The isoleucine that stands out on this target sits on an exposed loop, greasy and uncharged, with a proline before it, glycines after it and acidic residues close by. A binder that settles here has to cover that oily spot while also satisfying the charges around it. The target is a bacterial low molecular weight protein arginine phosphatase, an enzyme that removes phosphate groups from arginine side chains. No one has made or tested any of the binders described here: the structures are computed, and so is every verdict on binding.

Target sequence: MELLRVLFVCTGNICRSPMAEGLARHHAVRRGIPLSCASAGVGARSDLPASENGVQALRAKGVDIAEHRSQRIDGAQIEWADLIVAMEEEHRLAVREIPESTGKSVVLLSEWAGERPLGPGITDPIGGSPAEYARTADEIEGYIKRALARL

Starting binder, a minibinder of 93 residues: MSEEEKEKLRRGIKTAIRYYNYLIENLGFDLANPQDAFDIHELVLFNLYAPLGFEILGVTKEELREMLKKMSAEEREEEYDRMIEIAKELVKQ

The isoleucine is the target's I126. In the starting design, three residues of the binder's first helix, R18, Y19 and Y22, pack against it, and R18 also forms a salt bridge with the target's E132. Further along, the binder's L27 and F29 cover the target's L48, with F29 reaching R45 as well. The second helix brings acids to basic residues, D36 and D39 to the target's R45 and E42 to its R72, while the binder's F46 lies against T11, V42, E90 and H91. Each mutant below was compared with the running best, which at the outset was this starting design.

The first replacement was Y22W, in the middle of helix 1. Y22 packed against the target's I14 and I126. The mutant was far less likely to bind, by the model, and the running best stayed as it was. W22 could not be placed with any certainty, so there are no new contacts to read. Tryptophan is larger than tyrosine, and the likeliest reason is that the extra bulk did not fit.

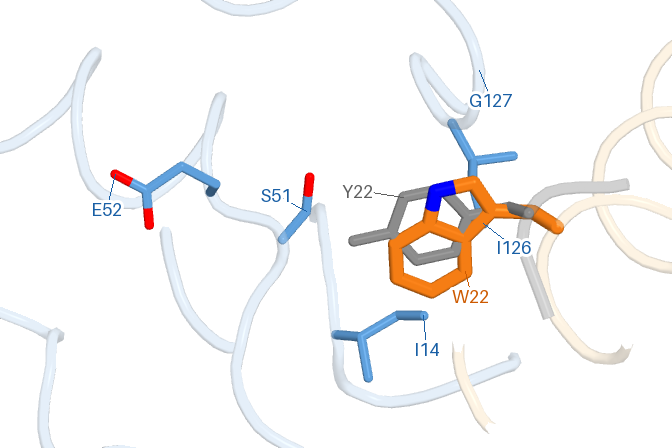
Close-up of Y22W, with the old side chain in gray, the new one in orange and the target's I14, S51, E52, I126 and G127 in blue. The close-ups each come from a single predicted structure, whose polar contacts are dashed; a bond that most other predictions lack is treated as absent in the text.

Next came P51H, in the loop after helix 2. P51 had no steady contact with the target. This mutant was predicted to strengthen binding, and H51 was carried forward. The new histidine formed a hydrogen bond with the target's E90, a polar partner that proline's side chain could not offer, which may explain the gain. Elsewhere, the binder's R11 reached T123, T60 reached E97 and K61 reached V42, while L43 let go of G43.

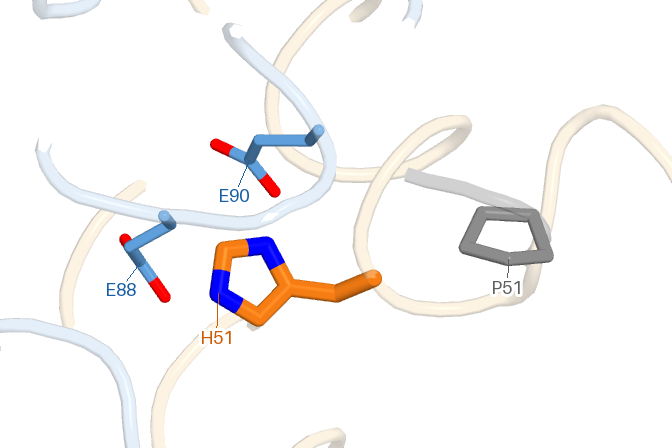
Close-up of P51H, with the old binder laid onto the new pose and the target's E88 and E90 drawn.

D39P changed helix 2, where D39 packed against the target's R45 and formed a salt bridge with it. The mutant ranked far lower, and D39 was kept. P39 still lay against R45, but the salt bridge was gone, and so were the contacts R11, T60 and K61 had just gained; L43 returned to G43. Losing the negative charge opposite an arginine probably hurt.

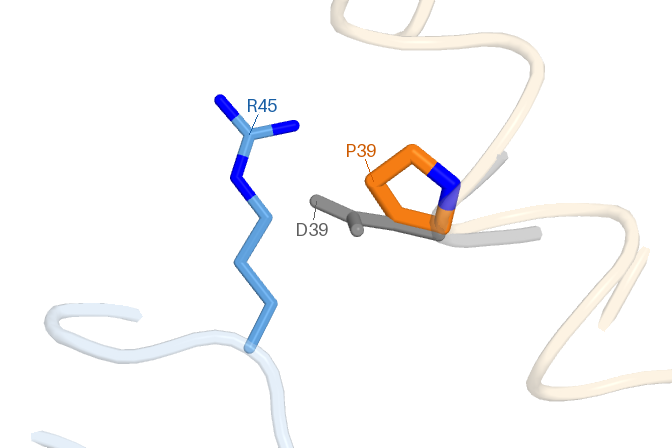
Close-up of D39P, with the target's R45 drawn.

R18E swapped a positive side chain for a negative one on helix 1. R18 packed against the target's I126 and G127 and paired with E132. The prediction put this mutant far behind, and R18 stayed. The model gave no trustworthy placement for E18. An acid facing the acidic E132 would be expected to repel it.

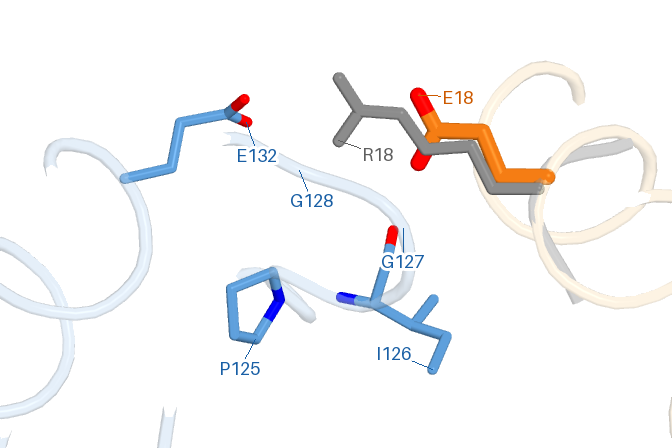
Close-up of R18E, with the mutant laid onto the earlier design's pose and the target's P125, I126, G127, G128 and E132 drawn.

A50N fell in the loop beside H51, where A50 packed against the target's E90. It came out level with the running best, which was left unchanged. N50 kept the packing and added a hydrogen bond to E90, and the binder's K61 gained a salt bridge with E97. Against that, R11 lost T123, T15 lost D124 and F46 lost T11. These gains and losses may roughly have cancelled.

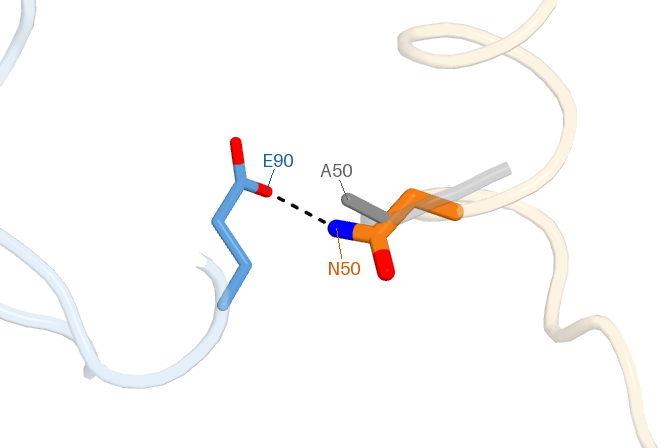
Close-up of A50N, with the target's E90 drawn.

E62Y was a replacement on helix 4. E62 touched the target through its backbone, which formed a hydrogen bond with E97. The mutant was predicted to weaken binding, and E62 remained. Y62 kept that backbone bond, and R11 gained a hydrogen bond to T123, while T60 lost its packing on E97. These contacts do not clearly account for the drop.

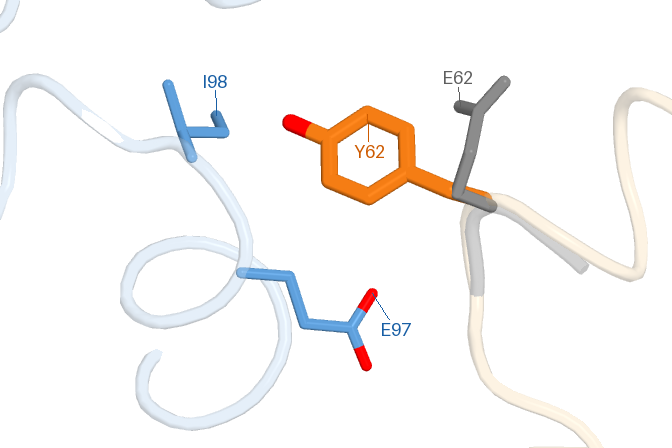
Close-up of E62Y, with the target's E97 and I98 drawn.

F46E put an acid where helix 2 had an aromatic ring. In the running best, F46 packed against the target's T11, V42 and A94. This mutant was far less likely to bind, by the model, so F46 stayed. E46 made only faint contact with V42, G43 and R72, and the binder's T15, A50 and T60 lost their contacts too. A charged side chain is probably a poor substitute for a greasy ring against V42 and A94.

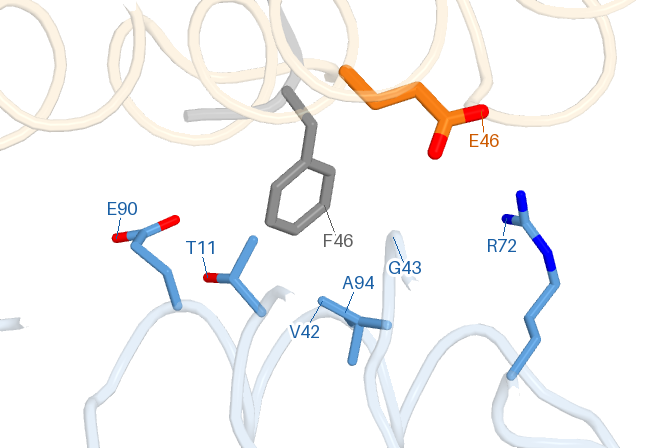
Close-up of F46E, with the target's T11, V42, G43, R72, E90 and A94 drawn.

E42T, also on helix 2, replaced the acid that formed a salt bridge with the target's R72. Binding was predicted to weaken greatly, and E42 was retained. T42 had no reliable position in the model. Threonine is shorter and carries no charge, so the loss of the partner for R72 is the plainest explanation.

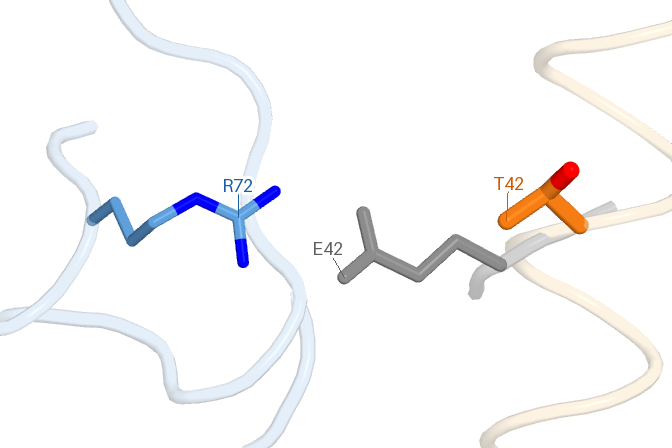
Close-up of E42T, with the mutant laid onto the earlier design's pose and the target's R72 drawn.

F46H returned to the position facing T11, V42 and A94, this time with a smaller and more polar ring. The prediction barely separated it from the running best, which did not change. H46 packed against V42 alone; L43 picked up G43, and K61 lost V42. Histidine is still aromatic, which may be why it was tolerated where glutamate was not.

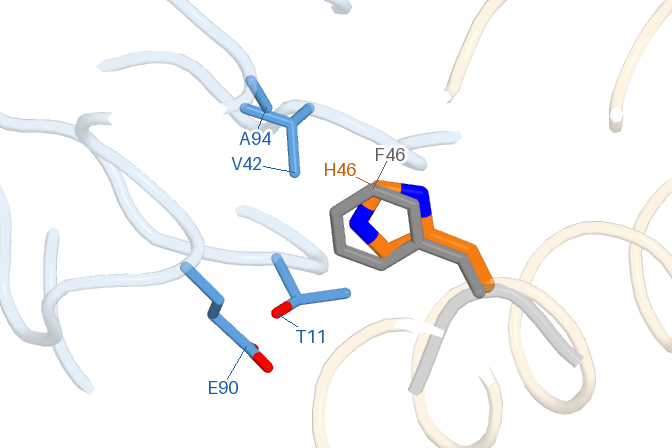
Close-up of F46H, with the target's T11, V42, E90 and A94 drawn.

E62R revisited helix 4, again at the residue whose backbone bonds with the target's E97. It ranked about level, and E62 was kept. R62 preserved the same backbone bond and nothing else changed. That bond does not depend on the side chain, which fits the flat result.

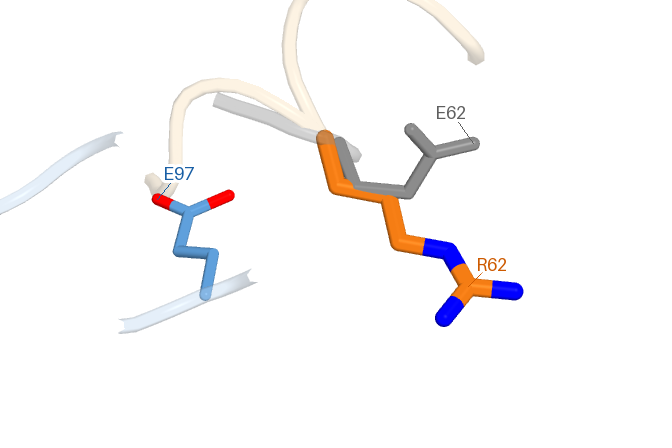
Close-up of E62R, with the target's E97 drawn.

Y19N took an aromatic residue out of helix 1. Y19 packed against the target's I14, D124 and I126 and formed a hydrogen bond with D124. The mutant came out far behind in the prediction, and Y19 stayed. N19 could not be located dependably. Asparagine is polar but small and has no ring, so it probably could not cover the two isoleucines.

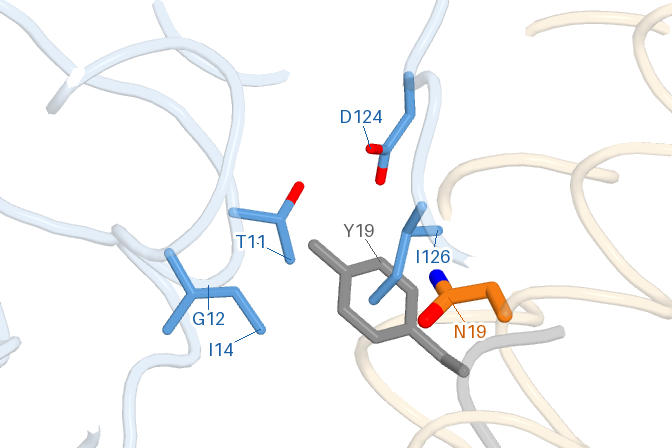
Close-up of Y19N, with the target's T11, G12, I14, D124 and I126 drawn.

F29V trimmed a side chain in the loop after helix 1, where F29 packed against the target's R45 and L48. It ranked far lower, and F29 was kept. The model left V29 without a settled position. Valine is greasy too, but much smaller than phenylalanine, so lost surface is a reasonable guess.

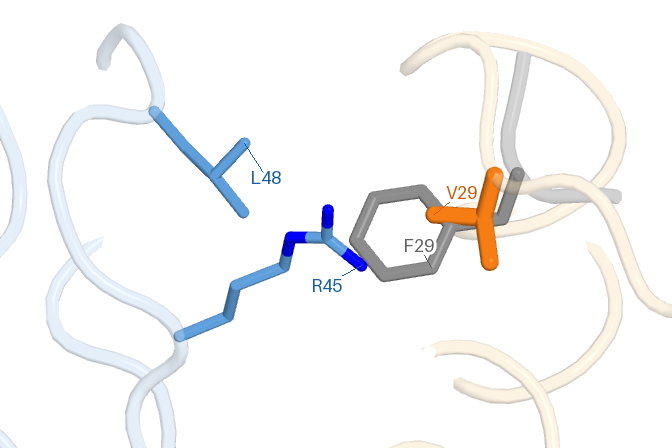
Close-up of F29V, with the target's R45 and L48 drawn.

N47E placed an acid next to F46 on helix 2. N47 had no steady contact with the target. The mutant was more likely to bind, by the model, and E47 joined H51 in the running best. E47 packed against the target's T11 and formed a hydrogen bond with it. It also sat near the acidic E88 and D124, normally unfavorable, and Y19 lost its packing on D124. The new hold on T11 seems to have outweighed those costs.

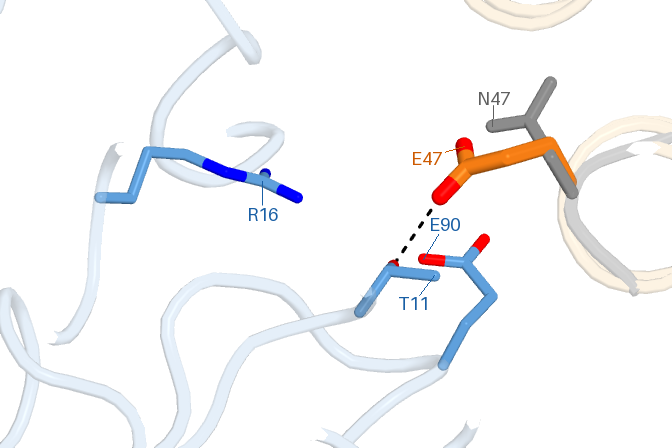
Close-up of N47E, with the target's T11, R16 and E90 drawn.

R18Q tested the arginine site again, with a side chain that is polar but neutral. R18 still packed against I126 and G127 and paired with E132. The mutant was predicted to bind far more weakly, and R18 stayed. Q18 had no steady contact, and the whole binder sat differently on the target. Without the positive charge, the pairing with E132 is lost, a likely part of the cause.

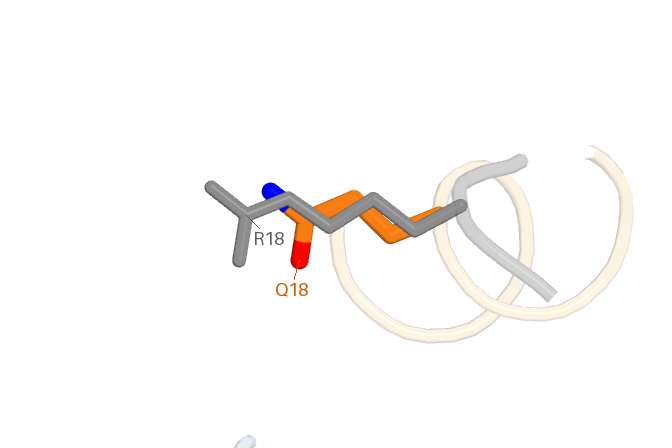
Close-up of R18Q, with the old binder laid onto the new pose and no target residue close enough to be drawn.

N33D added a negative charge in the loop before helix 2. N33 had no steady contact with the target. The prediction was essentially unchanged, and N33 was kept. D33 touched nothing either, so a small effect is unsurprising.

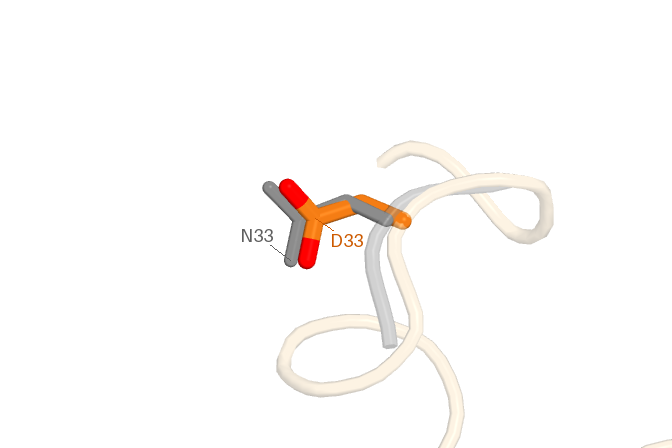
Close-up of N33D, with no target residue close enough to be drawn.

A50G removed the small side chain that packed against the target's E90. This mutant ranked higher, and G50 was carried forward with H51 and E47. G50 itself made only slight contact with E90, but F46 now packed against E90 and H91, and R11 moved from T123 to P120. D39 lost its packing on R45, and K61 its hydrogen bond to the backbone of V42. Glycine's small size may have let the neighboring residues sit closer.

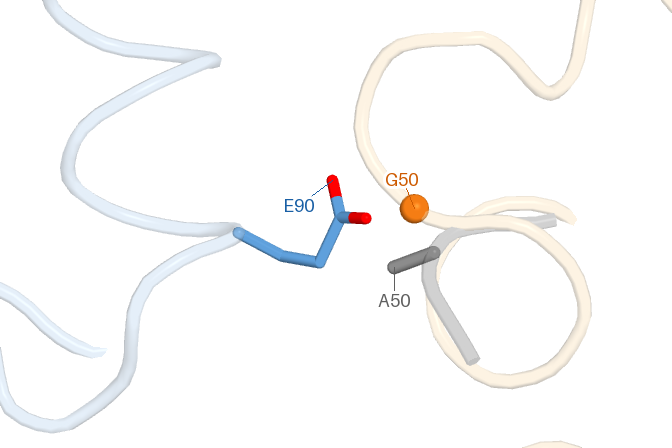
Close-up of A50G, with the target's E90 drawn.

The overall best design therefore carries P51H, N47E and A50G, and is predicted to bind far better than the starting design: MSEEEKEKLRRGIKTAIRYYNYLIENLGFDLANPQDAFDIHELVLFELYGHLGFEILGVTKEELREMLKKMSAEEREEEYDRMIEIAKELVKQ

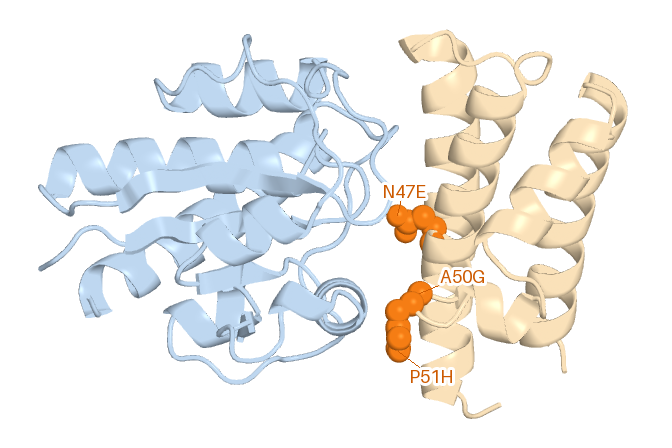
The whole final complex, with the target in pale blue, the binder in pale orange and the side chains that differ from the start as orange spheres.

What does this target want from a binder? The predictions favor a first helix that covers I14 and I126 with tyrosines at 19 and 22; asparagine at 19 and tryptophan at 22 both fared far worse. Between them, position 18 needs arginine's positive charge for E132, since neither glutamate nor glutamine would do. At 29, a large aromatic ring against R45 and L48 is favored over valine.

On the second helix, the predictions favor acids facing the target's basic residues: E42 for R72, and D39 for R45. The case at 39 is less clean, because proline fits poorly inside a helix as well as lacking the charge. Position 46 wants an aromatic ring, with phenylalanine and histidine about equal and glutamate to be avoided. Glutamate is favored next door at 47, where it can reach T11, so an acid's value here depends on exactly where it points.

In the loop that follows, histidine at 51 is favored for its bond with E90. Glycine is favored at 50, though asparagine held level there in an earlier background, before E47 was in place. Away from these positions there is more freedom: aspartate at 33 and arginine at 62 changed little, although tyrosine at 62 is best avoided for reasons the contacts do not show.